The target is [ribosomal protein bS18]-alanine N-acetyltransferase from Eubacteriales.

Target sequence: MSDRIRIVRSNDSHIDGIYEIEKSVFAVPWSKKALYEDIVENILSYYVTALSEKEKRVVGYGGMWLVQDEAHVTNIAVDKAFQGKGVGSAILEALIRKCEISGIRYMTLEVRESNYVAQRLYQKFGFKAEGIRKGYYSDNKKDAIIMWKYL

Starting minibinder sequence: NIERKFEELEEALKRFVSNGSDSEEVRSMFAAALKGRGLIELAEWLSKRLDSVEDEEEKKLARKMLHILHQIFKELRRKESDQ

Modelled complex:
Amino acid sequence: MSDRIRIVRSNDSHIDGIYEIEKSVFAVPWSKKALYEDIVENILSYYVTALSEKEKRVVGYGGMWLVQDEAHVTNIAVDKAFQGKGVGSAILEALIRKCEISGIRYMTLEVRESNYVAQRLYQKFGFKAEGIRKGYYSDNKKDAIIMWKYL
Amino acid sequence: NIERKFEELEEALKRFVSNGSDSEEVRSMFAAALKGRGLIELAEWLSKRLDSVEDEEEKKLARKMLHILHQIFKELRRKESDQ
Repeated sequence: MSDRIRIVRSNDSHIDGIYEIEKSVFAVPWSKKALYEDIVENILSYYVTALSEKEKRVVGYGGMWLVQDEAHVTNIAVDKAFQGKGVGSAILEALIRKCEISGIRYMTLEVRESNYVAQRLYQKFGFKAEGIRKGYYSDNKKDAIIMWKYL
Repeated sequence: NIERKFEELEEALKRFVSNGSDSEEVRSMFAAALKGRGLIELAEWLSKRLDSVEDEEEKKLARKMLHILHQIFKELRRKESDQ
């Protein structure tokens, strides 16, 4: 039986699972407190959680801040075991769908210059590189590619 | 380079204050934000300000500050430990 991935609006019951994703994907993960603040308490933000029905757990998440007619993507992350299986695409589609029904006209994000996989994913969904920020990332001083999607 | 982002925030906040949004409450929020505290609260305040402000230069400045705050928030939270 194939695994069904559900994308749902994030809530407080997802925080522990999202934290496990953070620890597995990022060298320096957000704390549970930071996740709670942005996912549960921040009225500007919109987050979705990807759930595996077969494994009964959180396998991905993504979110953004919504300000006026712009959405600023905060994070998109997928459990390593579920990468390359369309979970990231499903998360991004849900964020784009939220933007469309909310009257958002612009989406933007920053992606590491070396992260070609994420760049290709964003390009597939209509994001285009519109600038470079030198030394953007604190951990290695690498450049960020600034991408925009017009809705 | 989070230090540069804080410098950009400070410059933007100074310009915002000189354009007439100057009160003790506003200065207190700005001072806290420059120390990395109350970032979401300031972002919420600015978002509400955008709904009511008519001046195009003030709108541009508020949007710039919100973008900087988002960047600081993302980066600062990766430097904090769970301990």

All structures and binding effects here are computed predictions, so experiments might show otherwise.

Q: True or false: with Leu50 to Phe in helix 3, the binder no longer binds the target as well as its parent, the starting design.

A: False; it is predicted to bind about as well. Leucine and phenylalanine both rest against target Gln68, whose polar side chain may offer little extra to a larger hydrophobic group. Binder Arg63 picks up a contact with target Glu70, but the parent, meaning the best design so far, stays as it is.

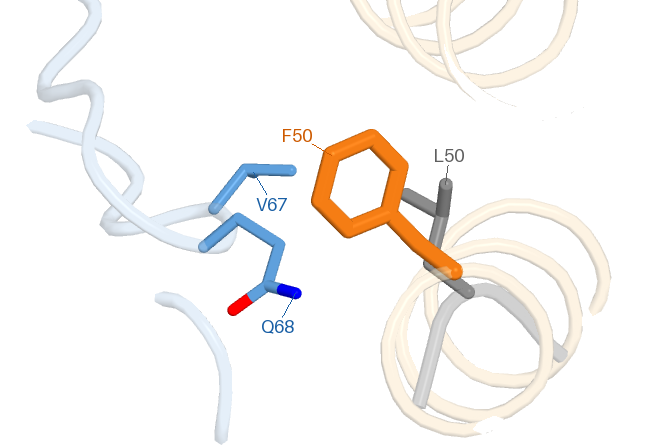
Leu50 to Phe beside target Val67 and Gln68, with the old side chain gray, the new one orange and target residues blue. In every panel, a dashed line is a polar contact in that particular model; some don't hold up in repeat predictions, and the text doesn't count them.

Q: Is binding gained or reduced with the binder mutations Lys5 to Ser and Asp82 to Asn?

A: Neither; predicted binding is essentially unchanged. In helix 1, Ser5 gives up the lysine's packing against target Tyr136. In helix 4, Asn82 meets target Val28, where aspartate has no lasting partner. Binder Glu8 also gains a salt bridge to target Arg133, while binder Glu75 loses a hydrogen bond to target Ser138. Gains and losses may cancel, and neither mutation is kept.

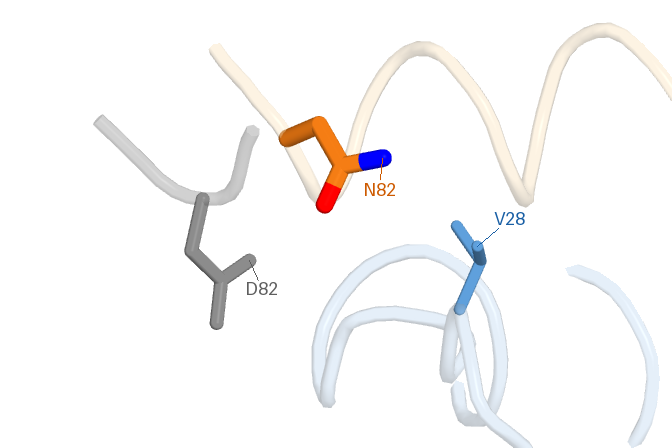
Asp82 to Asn near target Val28, with the old binder laid onto the new pose.

Q: Is the effect of binder Lys74 to Ser on affinity positive, negative, or null?

A: Negative, and strongly so, in the prediction. In the parent, Lys74 reaches from helix 4 across target Thr74 to form a salt bridge with target Glu110. With serine, the binder cannot be placed reliably. A short, neutral side chain presumably supplies neither the reach nor the charge, so lysine stays.

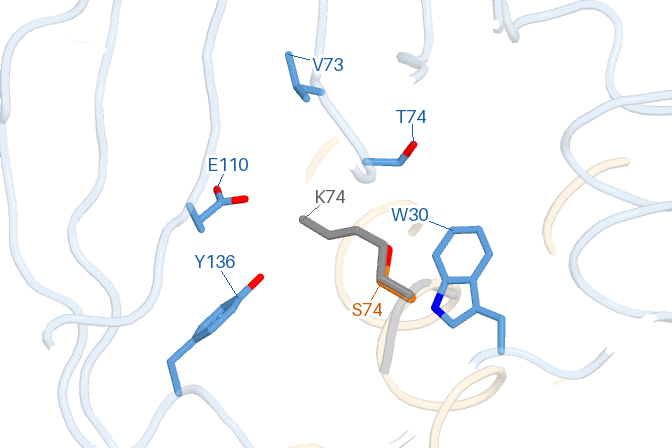
Lys74 to Ser among target Trp30, Thr74, Glu110 and Tyr136.

Q: Thinking about Leu42 to Phe for the binder. Worth it?

A: Not for binding; no real change is expected. Neither side chain at this helix 3 position holds a contact with the target. Hydrogen bonds appear elsewhere, including one from binder His67 to target Glu110, but they bring no clear benefit and the parent stands.

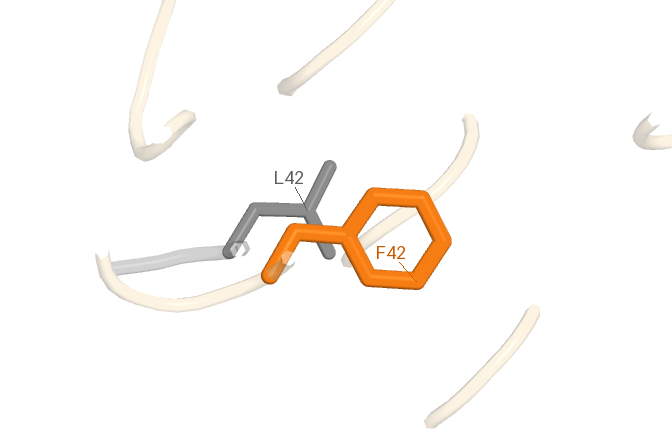
Leu42 to Phe, with no target residue near enough to be drawn.

Q: With Asn1 to His and Asp51 to Glu in the binder, is binding to the target tightened or loosened?

A: Seemingly neither, as modelled. At the tip of the chain, Asn1 only brushes the target loop around Tyr136, and histidine finds no regular partner. In helix 3, the longer Glu51 loses the aspartate's hydrogen bond to target Gln68, suggesting that this bond is dispensable. Both mutations are set aside.

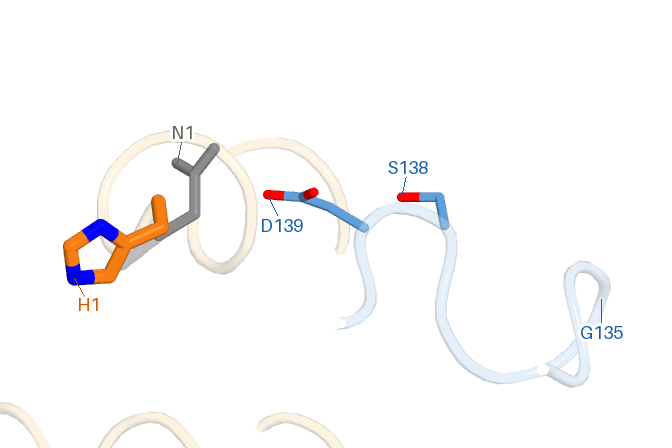
Asn1 to His near target Gly135, Ser138 and Asp139.

Q: True or false: with Ala43 to Leu, the binder no longer binds the target as well as the parent.

A: True; it is predicted to bind far less well. The methyl group of Ala43, in helix 3, sits against target Trp65, and with leucine no dependable bound arrangement emerges. The likely reason is crowding: extra hydrophobic bulk helps only where there is room for it. Alanine stays.

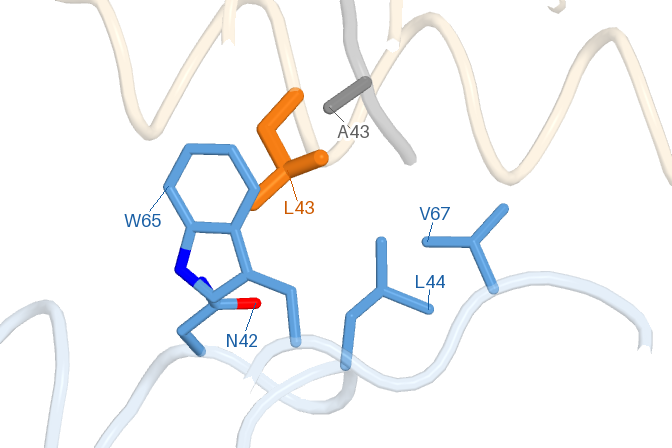
Ala43 to Leu beside target Asn42, Leu44, Trp65 and Val67.

Q: Is binding gained or reduced with Arg63 to Thr and Asp82 to Tyr, both in binder helix 4?

A: Reduced, according to the prediction. Position 63 only grazes the target, at Gln68 before and Glu70 after, while Tyr82 adds packing against target Val28. These contacts do not explain the decline, and neither mutation can be blamed alone. The pair is dropped.

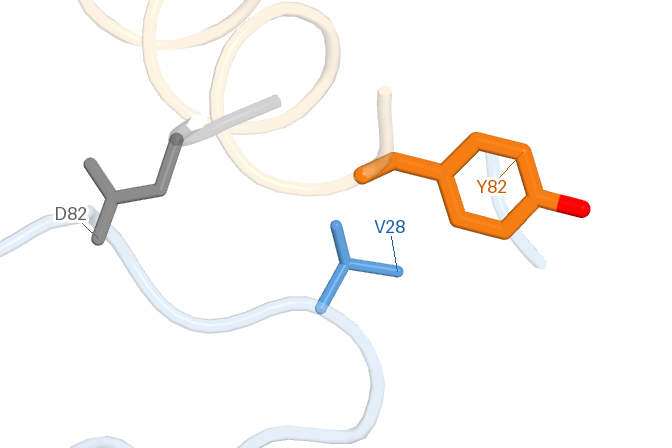
Asp82 to Tyr near target Val28, with the old binder laid onto the new pose.

Q: Is the effect of binder Arg78 to Gln plus Lys79 to Gly on affinity positive, negative, or null?

A: Negative, as computed. From helix 4, Arg78 forms a salt bridge with target Glu22, lies against target Phe26, Val28 and Trp30, and hydrogen bonds to target Asn75 and the Val28 backbone. Gln78 hardly reaches that valine. The binder shifts, and its Arg77 loses a salt bridge to target Glu37. Losing Arg78 is a plausible cause, though Gly79 could also destabilize the helix. The parent remains.

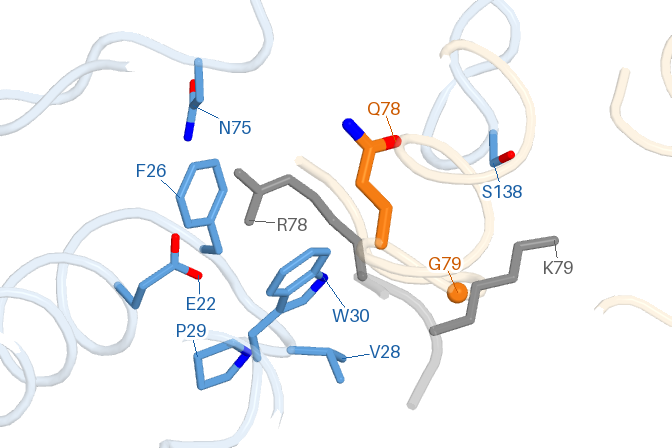
Arg78 to Gln and Lys79 to Gly near target Glu22, Phe26, Val28, Trp30 and Ser138.

Q: How about Arg4 to Asn for the binder. Is it worth making?

A: Not for binding, which is expected to stay level. Neither residue at this helix 1 position engages the target consistently, so the lost charge appears to matter little. The mutation is not kept.

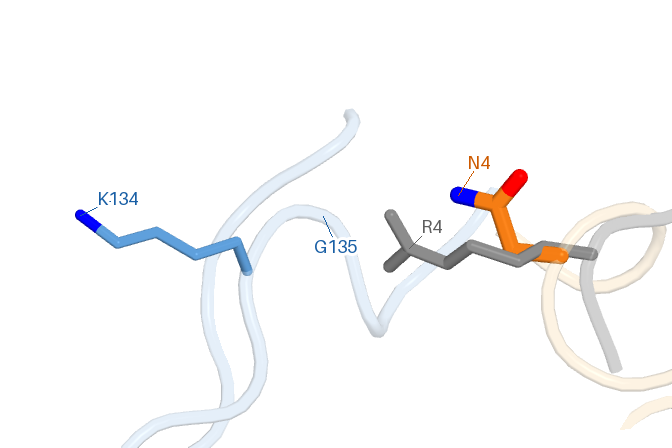
Arg4 to Asn with target Lys134 and Gly135.

Q: With binder Lys74 to Arg and Lys79 to Ala, is binding tightened or loosened?

A: Neither, by the look of the prediction. Arg74 preserves the salt bridge to target Glu110 and the packing against target Thr74, and adds a hydrogen bond to that threonine's backbone. Ala79 gives up a faint contact with target Ser138, to which binder Glu75 also loses a hydrogen bond. The parent is retained, but the contrast with serine suggests that position 74 needs a long, positive side chain.

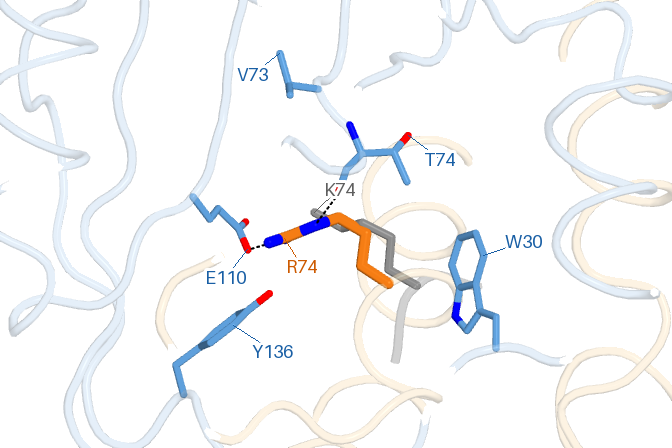
Lys74 to Arg among target Trp30, Thr74, Glu110 and Tyr136.

Q: True or false: with Lys79 to Asn alone, the binder no longer binds as well as the parent.

A: False; modelled binding is about equal. A glancing contact with target Ser138 is exchanged for one with target Val28, as might be expected at the edge of an interface. The parent carries on unchanged.

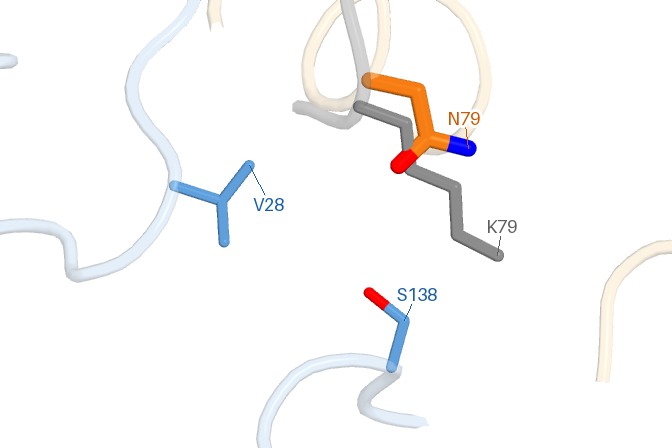
Lys79 to Asn with target Val28 and Ser138.

Q: Is binding gained or reduced with Leu69 to Lys and His70 to Tyr in binder helix 4?

A: Greatly reduced, the prediction says. In the parent, His70 nestles against target Trp65, His72 and Thr74, hydrogen bonding to that threonine and the His72 backbone, while binder Leu69 skims the same tryptophan. The new design has no trustworthy placement and is discarded. Tyrosine may be too large, or lysine may put a charge in nonpolar surroundings; the two effects cannot be separated here.

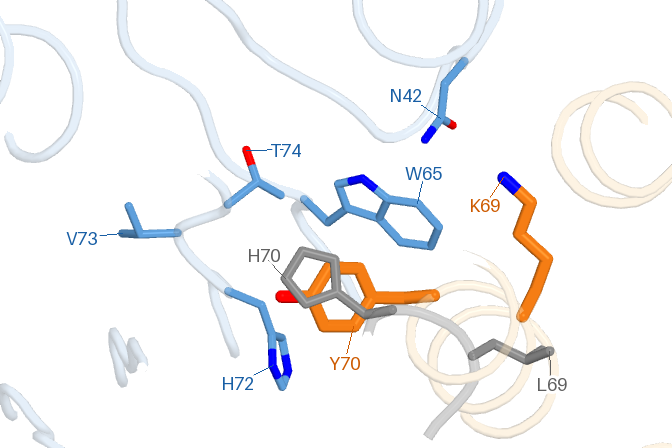
His70 to Tyr and Leu69 to Lys near target Asn42, Trp65, His72 and Thr74.

Q: Is the effect of binder His70 to Leu plus Glu75 to Gln on affinity positive, negative, or null?

A: The predicted effect is negative. Leu70 presses against target Trp65, Val67 and His72, but its side chain cannot make histidine's hydrogen bonds. Further along helix 4, Gln75 loses the glutamate's hold on target Ser138. The binder shifts, and its Ala43 leaves target Trp65. Polar contacts seem to matter here, though either mutation could be responsible, and neither is kept.

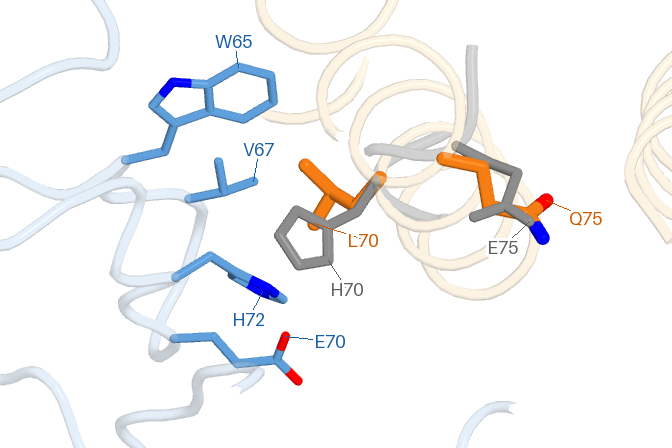
His70 to Leu and Glu75 to Gln with target Trp65, Val67, Glu70 and His72, the old binder laid onto the new pose.

Q: Thinking about His67 to Arg for the binder. Worth it?

A: Probably, yes. A gain in binding is predicted. His67, in helix 4, hydrogen bonds to target His72 and Arg133. Arginine gives up those bonds but still lies against target His72, and adds a salt bridge to target Glu70 and packing against target Trp148. A long cation plausibly suits this mix of acidic and aromatic neighbors. Elsewhere, binder Lys5 and Ser47 gain hydrogen bonds to target Tyr136 and Gln68, respectively. This design becomes the parent.

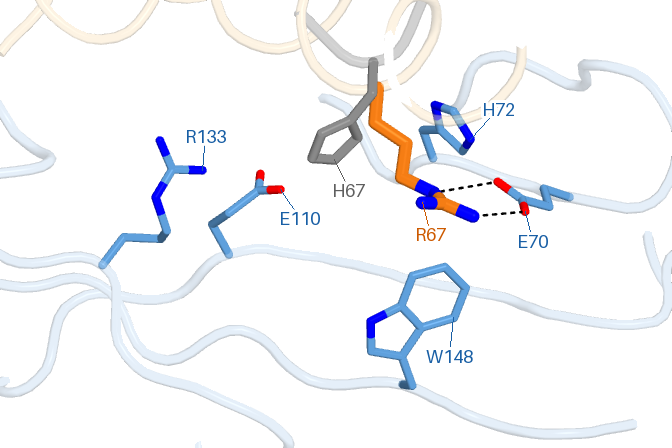
His67 to Arg among target Glu70, His72, Arg133 and Trp148.

Q: With binder Glu44 to Leu and Arg67 to Ile, is binding to the target tightened or loosened?

A: Loosened a great deal, as modelled. Ile67 still meets target His72 but loses target Glu70 and Trp148. In helix 3, the new leucine keeps target Ile43 but loses target Leu44. The binder also moves, breaking the hydrogen bonds its Lys5 and Ser47 make in the parent. This fits a useful role for Arg67, although the mutation at 44 may share the blame. The parent keeps Glu44 and Arg67.

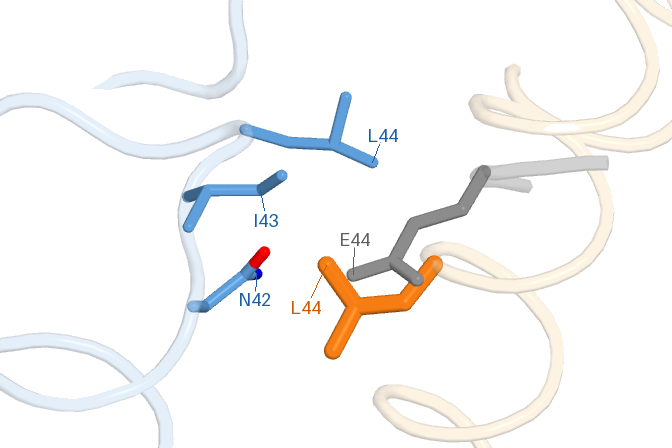
Binder Glu44 to Leu beside target Asn42, Ile43 and Leu44.

Q: True or false: with Asn1 to Gly, the binder no longer binds as well as the parent.

A: False; it is expected to bind about as well. Asparagine lightly touches the target loop from Gly135 to Ser138, whereas glycine makes a backbone-to-backbone hydrogen bond with target Gly135. A bond at a flexible chain end may be worth little, and the mutation is not carried forward.

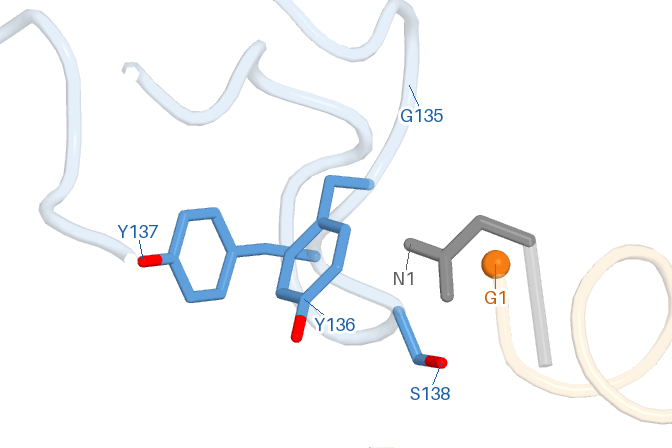
Asn1 to Gly beside target Gly135, Tyr136, Tyr137 and Ser138.

Q: Is binding gained or reduced with Phe73 to Tyr and Asp82 to Gln in binder helix 4?

A: Gained, in the prediction. Tyr73 keeps the ring's contacts with target Trp30, Asp38 and Trp65, and adds packing and a hydrogen bond with target Glu37. Gln82 settles against target Val28, and binder Lys74 now meets target Trp30. The tyrosine hydroxyl is an attractive explanation, since Asn82 and Tyr82 also reach that valine in designs that do not improve, but neither mutation is tested alone. Both are kept.

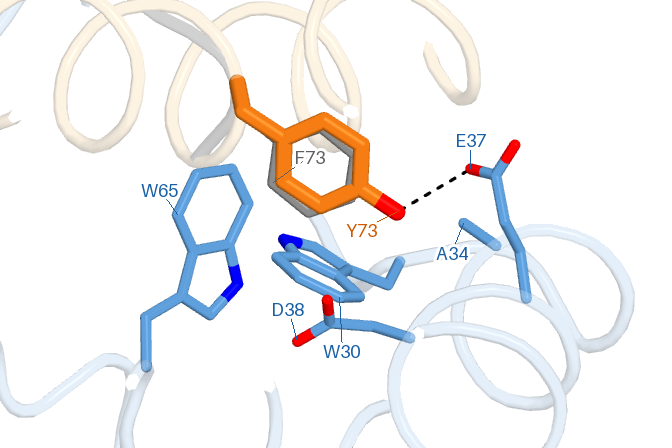
Phe73 to Tyr among target Trp30, Glu37, Asp38 and Trp65.

The best design overall carries His67 to Arg, Phe73 to Tyr and Asp82 to Gln. It is predicted to bind far better than the starting design, and its interface is modelled with confidence.

Final sequence: NIERKFEELEEALKRFVSNGSDSEEVRSMFAAALKGRGLIELAEWLSKRLDSVEDEEEKKLARKMLRILHQIYKELRRKESQQ

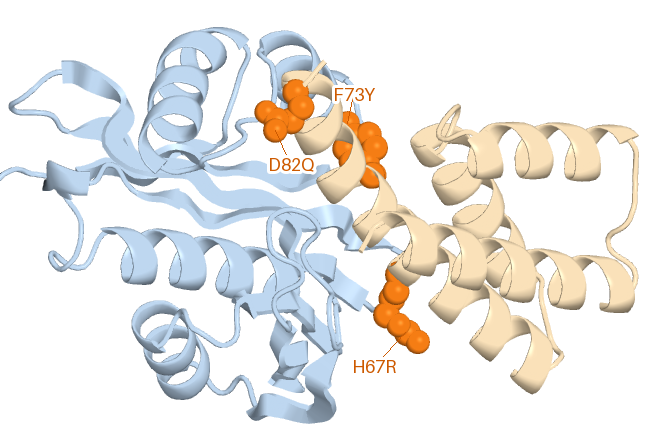
The final complex, with the target pale blue, the binder pale orange and the side chains that differ from the start as orange spheres.

For this target, the predictions favor an interface carried by binder helix 4, with long, positive side chains that both pack and form salt bridges: Arg67 with target Glu70, lysine or arginine at 74 with target Glu110, Arg77 with target Glu37, and Arg78 with target Glu22. Among these, they favor rings that also hydrogen bond, with His70 at target His72 and Thr74, and Tyr73 at target Trp30, Trp65 and Glu37. Binder Glu75 and Gln82 reach the target loops at Ser138 and Val28. The evidence for binder positions 70, 73, 75, 78 and 82 comes only from paired mutations, and that for 77 only from contacts. On binder helix 3, a small residue is favored at 43, facing target Trp65.

The predictions argue against bulk at binder position 43 and a short, neutral residue at 74. Less certainly, they discourage replacing His70 or removing the charge from Arg67 or Arg78. The substitutions tried at binder positions 1, 4, 5, 42, 50 and 51 offer little predicted change either way.